Designing a helical minibinder for a bacterial ribonuclease P protein

The ribonuclease P protein component from a Bacillota bacterium poses a mixed chemical problem. The site combines lysines and arginines, whose charges need water or a polar partner, with aromatic and aliphatic side chains that suit a nonpolar one. A binder has to accommodate both at close quarters.

The target sequence is MKGYETLKKNWEFKETFSKGRSFFNKYFVLYVRPLSTKKGQLKVAFCVGKKLGCAVRRNKIKRQMRHAFLSFENQVKREVAVIVIARGKVEEIDFSLICASLRDLCVKAKLINA

The starting binder, a helical protein of 76 residues, is NDEKDDLEEIIKMILEVLKKLLRKGEIDDAKELKKLIVRLVRKRAGRRSPEEVEDLAEWAEEIVEAIIALMRKEEE

This is the structural model for those sequences.
Amino acid sequence: MKGYETLKKNWEFKETFSKGRSFFNKYFVLYVRPLSTKKGQLKVAFCVGKKLGCAVRRNKIKRQMRHAFLSFENQVKREVAVIVIARGKVEEIDFSLICASLRDLCVKAKLINA
Amino acid sequence: NDEKDDLEEIIKMILEVLKKLLRKGEIDDAKELKKLIVRLVRKRAGRRSPEEVEDLAEWAEEIVEAIIALMRKEEE
């Protein structure tokens, strides 16, 4: 059972992109925006751009990103909205490296205490 | 404590421009916005290696593309 909500609405995306802080590494970009409306809330969205392939391929990459995030989400700081964007190089790596890379980015963003 | 700090500053400048344009509702042409960001990165990255400049430019293009893709979903 996941401990986060899906970030779905356009205005939520716009707020997170325009008011959030961004972090990046070789494989991912992360946008983080504080939430103050509900205690313990974590909202997450995963995005894969059209350059990464057809819809089937993009959905596969999204699924890998979700599973990777779930593997450490209990360590993630609450009261934030997070957007995770895959970069083109993500196609070159396996699930283990996806997990490590995403977690590292969360540490860089101070969402996880290293 | 080196050229990584300069890179972070360039990235911050790009994101500040994006924030302003998004707030004003002016982020409506992904291709033109991508061109501006790529030019900005290349102009500001003087001491960076060609590989770092290319990575930063590609990063900027991916961000712009992702923003526009998310905003277009609401119209479907």

All structures here are computed, and every statement about binding is inferred from them without measurement. Each design is made from, and compared with, the best so far, called the reference. Mutated positions always belong to the binder.

Design 1 combines p.Ile11Leu + p.Glu62Leu + p.Leu70Ala. In helix 1, Ile11 touches target Phe24. In helix 3, Glu62 forms a salt bridge with target Arg87 and a hydrogen bond to the Gly88 backbone, while Leu70 lies against target Phe13, Phe17 and Cys47. The modelled interaction gets weaker, and the binder has no reliable placement. Losing polar bonds and nonpolar bulk together may be responsible, but the effects cannot be separated.

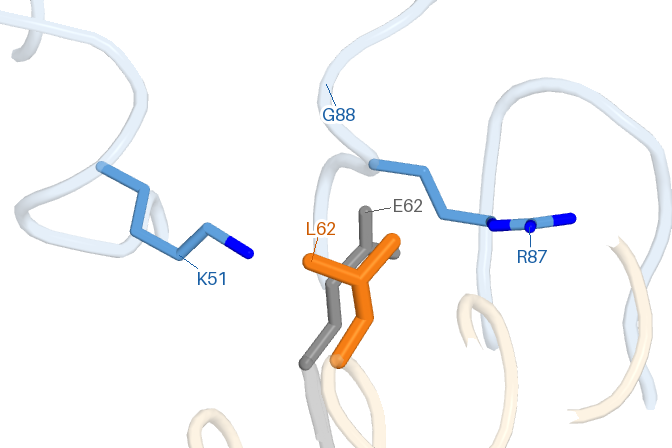
The p.Glu62Leu variant is laid onto the earlier pose by target Lys51, Arg87 and Gly88, with the old side chain gray, the new one orange and target residues blue. The close-ups each come from a single predicted structure, whose polar contacts are dashed; a bond that most other predictions lack is treated as absent in the text.

Design 2 changes only the partner of target Arg87 and Gly88, through p.Glu62Phe. Predicted affinity is lower, again without a trustworthy pose. The ring cannot reproduce the glutamate's bonds and may be too bulky here.

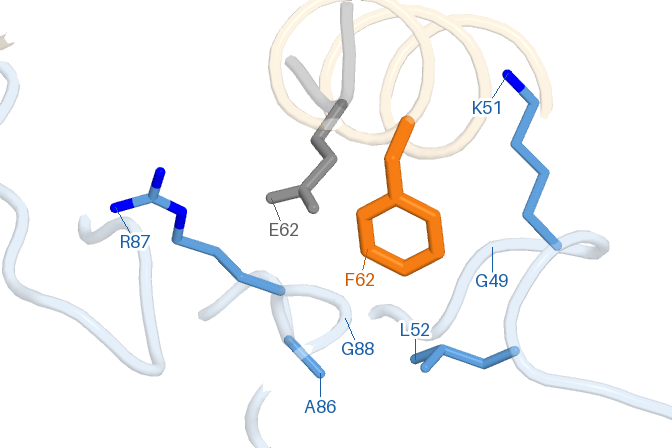
The p.Glu62Phe site is shown with target Lys51, Arg87, Gly88 and their neighbours.

Design 3 applies p.Glu8Gln to a helix 1 residue with no consistent target contact. The mutation is predicted to be neutral. Gln8 only grazes target Ser22, so the position probably contributes little in this pose. The salt bridge from binder Asp55 to target Lys89 also disappears, at no evident cost.

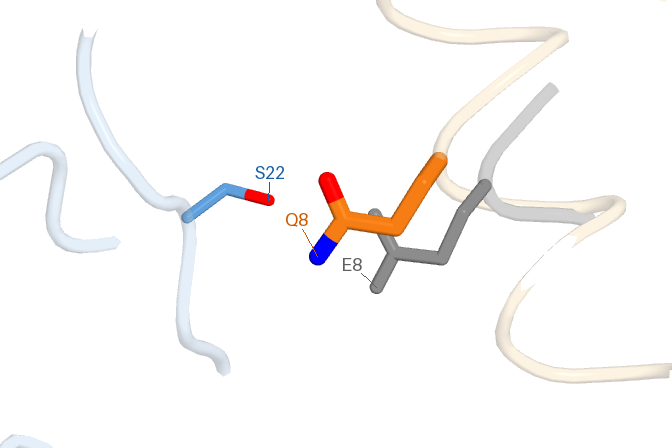
Target Ser22 appears beside p.Glu8Gln, with the old binder laid onto the new pose.

Design 4 carries p.Leu15His + p.Leu22Met + p.Asp55Asn. In helix 1, Leu15 meets target Ser22 and Tyr31, and Leu22 meets target Lys14 and Ser18. Asp55, in helix 3, bonds with target Arg87 and Lys89. Predicted affinity is about the same. The pose is uncertain, however, so this is poor evidence that any one change is harmless.

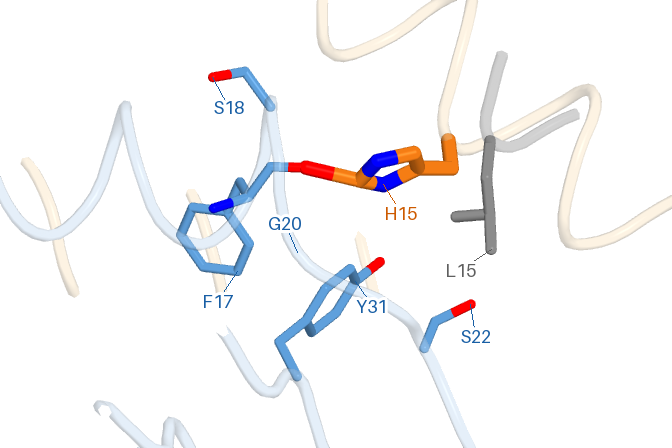
The p.Leu15His site is drawn among target Phe17, Ser18, Gly20, Ser22 and Tyr31.

Design 5 introduces p.Trp59Met in helix 3, where the tryptophan rests against target Phe24, Val29 and Arg87. This is predicted to strengthen binding, and the design becomes the reference. Methionine keeps the same partners, perhaps fitting them more easily than a rigid ring does. Binder Glu74 gains contact with target Lys9 and a hydrogen bond to the Asn10 backbone, while binder Ile11 leaves target Phe24.

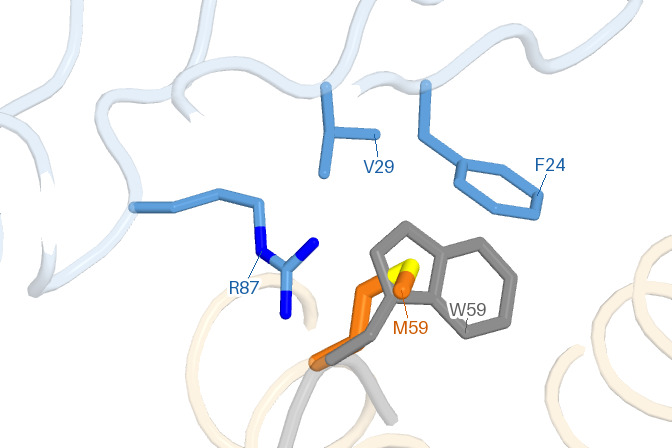
Target Phe24, Val29 and Arg87 surround p.Trp59Met.

Design 6 uses p.Leu70Val to shorten a side chain that now touches target Phe13, Phe17 and Ile83. The modelled interaction is essentially unchanged. Val70 keeps target Phe13 and reaches Asn10, and binder Glu58 gains a salt bridge to target Arg87. These gains may offset the lost nonpolar contact.

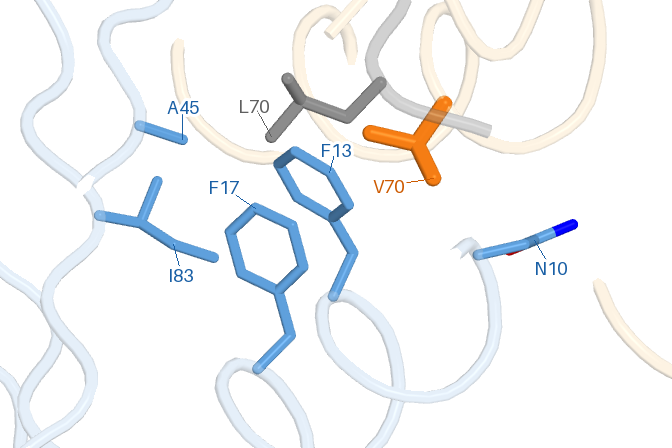
The p.Leu70Val site is shown with target Asn10, Phe13, Phe17 and Ile83.

Design 7 makes p.Asp55Leu, replacing an aspartate that pairs with target Arg87 in the reference. The mutation is predicted to be deleterious. Leu55 finds no lasting partner, so a salt bridge is apparently given up for nothing.

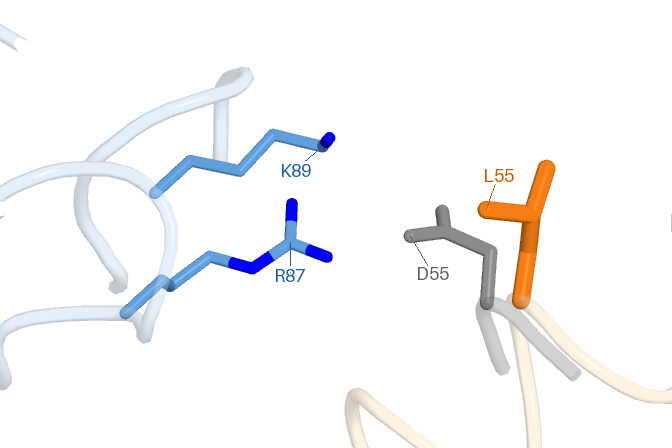
Target Arg87 and Lys89 are drawn near p.Asp55Leu.

Design 8, p.Leu70Lys, alters the leucine beside target Phe13, Phe17 and Ile83. Predicted affinity is lower. Of these partners, lysine retains only Phe13, and binder Glu74 loses its hydrogen bond to the target Asn10 backbone. A positive charge probably suits neither the nonpolar patch nor its basic surroundings.

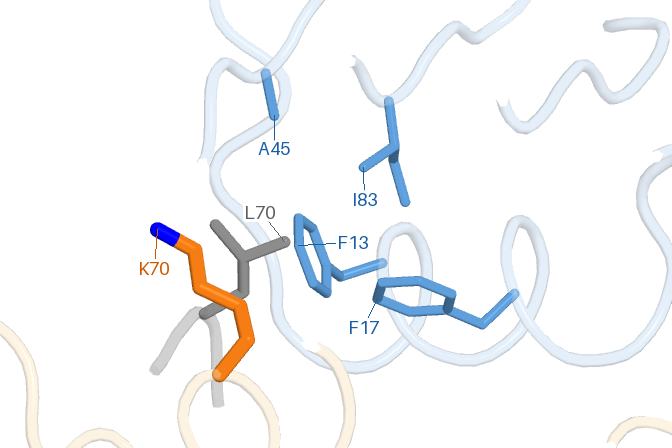
The p.Leu70Lys site is shown with target Phe13, Phe17, Ala45 and Ile83.

Design 9 places p.Glu3Met near the start of helix 1, where the glutamate has no regular partner. The modelled interaction gets stronger, making this the new reference, with Met3 and Met59. Met3 lies against target Phe24, and binder Glu8 now forms a salt bridge with target Arg21 and a hydrogen bond to the Ser22 backbone. The benefit may come from settling this end of the helix as much as from the methionine's own contact.

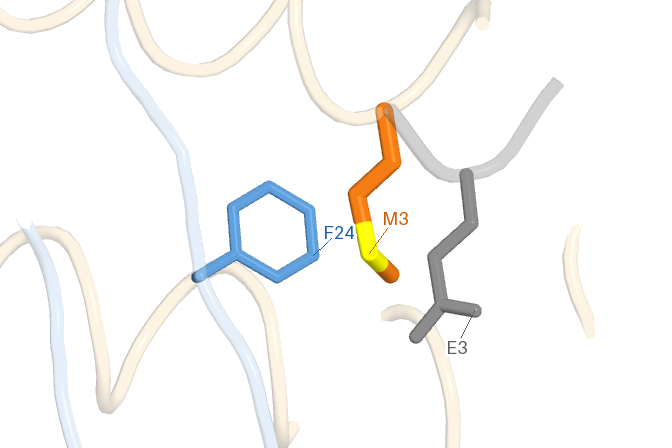
Target Phe24 is drawn beside p.Glu3Met.

Design 10 shortens the acid bonded to target Arg87 and Gly88 with p.Glu62Asp. It is predicted to be neutral. Asp62 forms a salt bridge with target Lys51 instead, which may compensate. Binder Met3 also loses target Phe24, suggesting that this contact is dispensable.

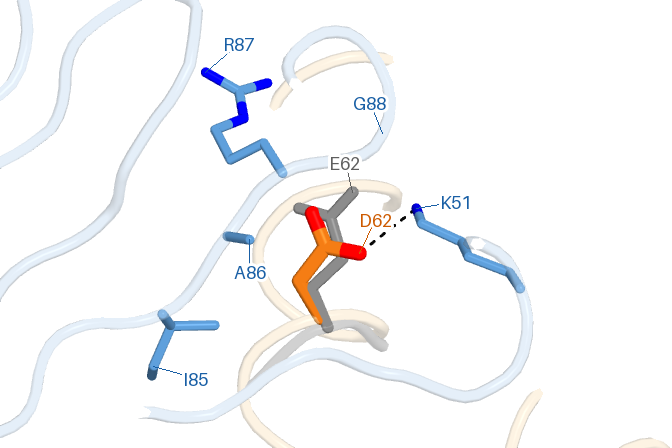
The p.Glu62Asp site is shown with target Lys51, Ile85, Arg87 and Gly88.

Design 11 makes p.Lys19Arg at a helix 1 position that has no persistent contact in the reference. Predicted affinity holds about level. Arg19 approaches the like charge of target Lys14, but a flexible side chain at the edge of the interface can probably tolerate this.

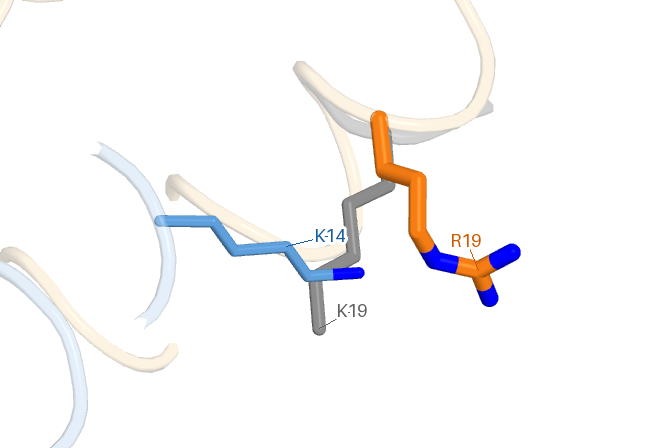
Target Lys14 appears next to p.Lys19Arg.

Design 12 brings together p.Glu8Gly + p.Met59Trp + p.Glu74Gly. Glu8 bonds with target Arg21 and Ser22, Met59 touches target Phe24, Val29 and Arg87, and Glu74, late in helix 3, engages target Lys9 and Asn10. The modelled interaction gets much weaker, and the pose shifts. Gly8 merely brushes target Phe24, Trp59 loses that ring, and Gly74 keeps only a backbone hydrogen bond to target Asn10. Lost side-chain bonds, helices loosened by glycine and the returning tryptophan could all contribute.

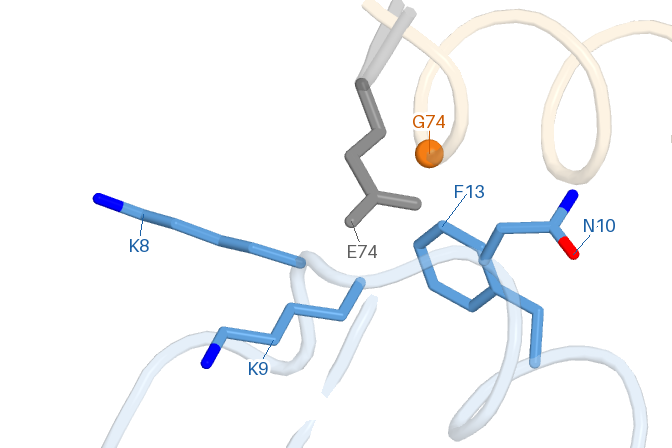
The p.Glu74Gly site is shown with target Lys8, Lys9, Asn10 and Phe13.

Design 13, p.Glu8Pro, changes the partner of target Arg21 and Ser22 on its own. This is predicted to weaken binding. The binder moves, bringing Pro8 against target Phe24 and binder Asp6 alongside the strand from Ser22 to Phe24. Proline cannot supply the glutamate's bonds and may distort the helix. Unlike in design 3, Glu8 here has bonds to lose.

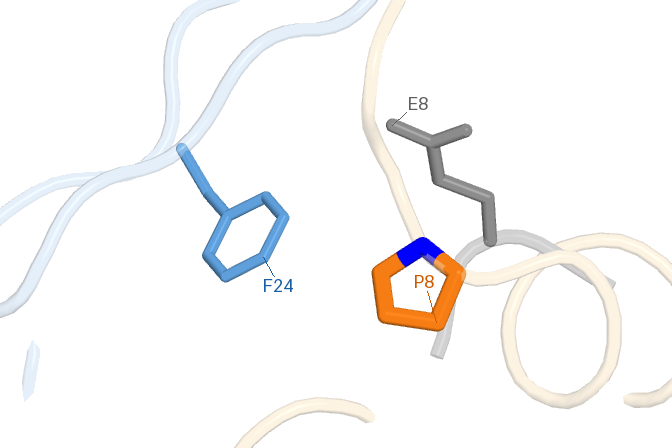
Target Phe24 is shown by p.Glu8Pro, with the old binder laid onto the new pose.

Design 14 contains p.Leu15Glu + p.Lys34Ala + p.Leu70Ile. Leu15 now sits against target Phe17 and Ser18, Lys34 in helix 2 has no stable contact, and Leu70 meets target Phe13, Phe17, Cys47 and Ile83. Predicted affinity is far lower, and no dependable pose emerges. A charge beside target Phe17 is a plausible cause, although the combination leaves this unresolved.

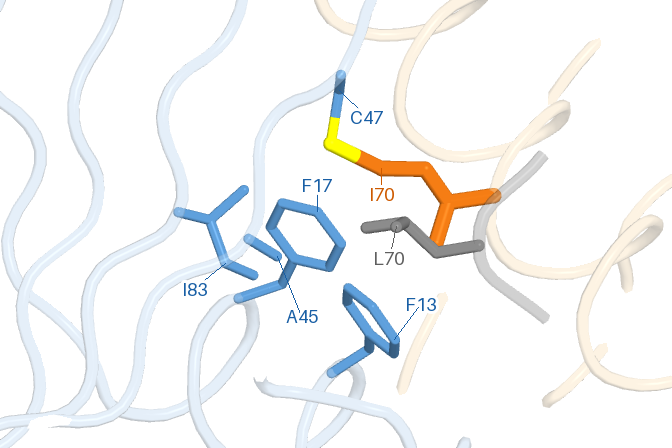
The p.Leu70Ile site is drawn with target Phe13, Phe17, Cys47 and Ile83.

Design 15 applies p.Lys4Leu in helix 1, where the lysine lies near the like-charged target Arg21 and hydrogen bonds to the Ser22 backbone. The change is predicted to be deleterious. Leu4 reaches target Phe23 and Phe24, but binder Met3 and Leu7 both lose Phe24. The leucine may simply displace its neighbours while sacrificing a hydrogen bond.

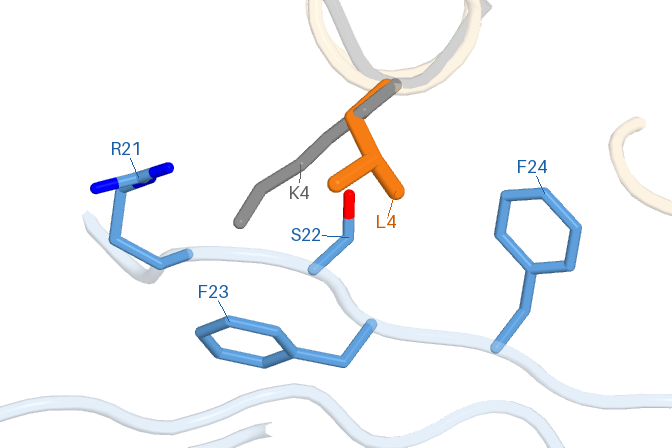
Target Arg21, Ser22, Phe23 and Phe24 are drawn around p.Lys4Leu.

Design 16, p.Leu15Gln, replaces the leucine against target Phe17 and Ser18. The modelled interaction gets weaker. Gln15 hardly reaches either residue, binder Ile63 loses target Phe17, and binder Glu8 loses its salt bridge to target Arg21. Leucine's nonpolar contact probably helps seat helix 1 in this reference.

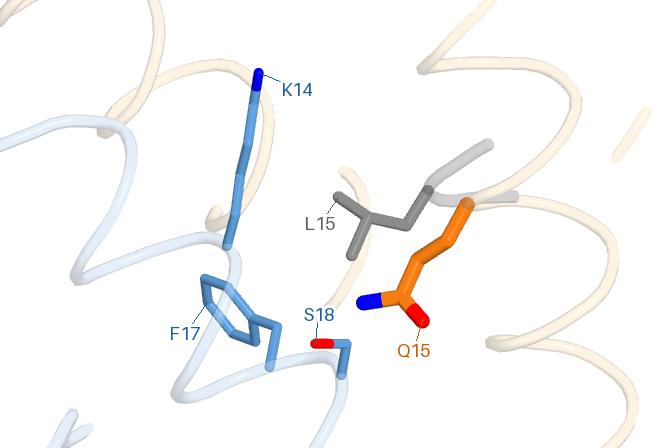
The p.Leu15Gln site is shown with target Lys14, Phe17 and Ser18.

Design 17 alters helix 3 with p.Glu62Val + p.Ala66Ile + p.Leu70Gln. Glu62 bonds with target Arg87 and Gly88, Ala66 touches target Cys47 and Ile85, and Leu70 covers target Phe13, Phe17, Cys47 and Ile83. Predicted affinity is higher, and all three mutations pass into the reference. Val62 meets target Ile85, Ile66 spans target Phe13, Phe17, Cys47 and Ile85, and Gln70 lies against target Asn10 and Phe13. Binder Glu58 takes over the hydrogen bond to the target Gly88 backbone. Ile66 may inherit the nonpolar role of Leu70 while Glu58 stands in for Glu62, but no mutation can be credited separately.

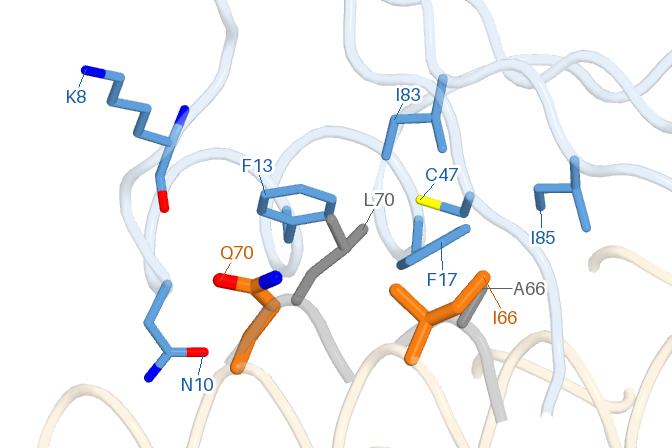
The p.Leu70Gln + p.Ala66Ile sites are shown with target Asn10, Phe13, Phe17, Cys47 and Ile85.

Design 18 makes p.Ile11Lys, where the isoleucine only skims target Phe17 and Tyr31. This is predicted to weaken binding greatly. Lys11 lies against both rings and hydrogen bonds to the target Gly20 backbone, but binder Lys4 and Glu8 lose contacts around target Arg21 and Ser22. The likely cost is a partly buried charge that unsettles helix 1.

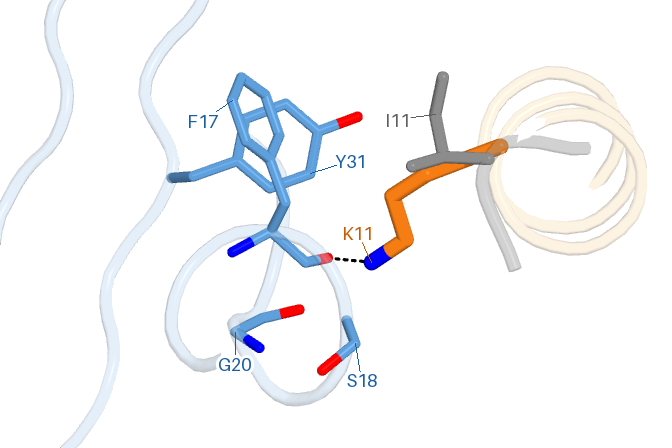
Target Phe17, Ser18, Gly20 and Tyr31 surround p.Ile11Lys.

The best binder overall is design 17, which differs from the start by p.Glu3Met + p.Trp59Met + p.Glu62Val + p.Ala66Ile + p.Leu70Gln. Its predicted affinity is far higher, and its interface is modelled with confidence.

Its sequence is NDMKDDLEEIIKMILEVLKKLLRKGEIDDAKELKKLIVRLVRKRAGRRSPEEVEDLAEMAEVIVEIIIAQMRKEEE

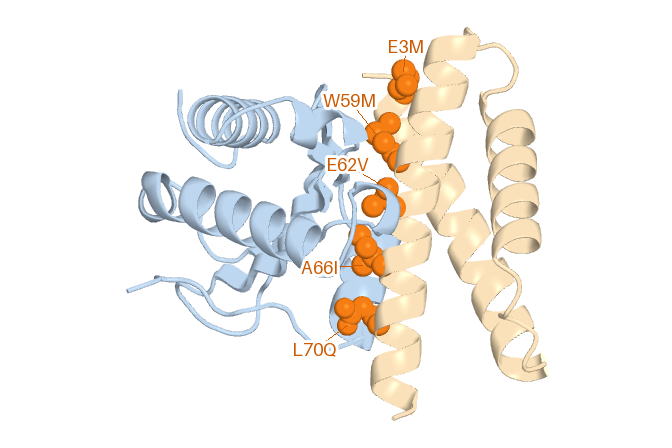
The whole final complex shows the target in pale blue, the binder in pale orange and the side chains that differ from the start as orange spheres.

For this target, the predictions favor a nonpolar centre with polar bonds around it. Binder Val62, Ile63, Ile66 and Ile67 cover the patch formed by target Phe13, Phe17, Tyr31, Cys47 and Ile85, helped by Leu15. Methionine is preferred to tryptophan at binder position 59, and to glutamate at position 3, both near target Phe24. Around them, binder Asp55 and Glu58 supply acids for target Arg87, Glu8 and Lys4 engage the strand at target Arg21 and Ser22, and Gln70 and Glu74 meet target Asn10. Val62 and Gln70 are supported only together with Ile66.

The predictions disfavor lysine at binder positions 11 and 70, glutamine at 15, phenylalanine at 62, proline at 8, and leucine in place of the polar residues at 4 and 55. A new contact is not enough if it displaces those that already hold the helix in place.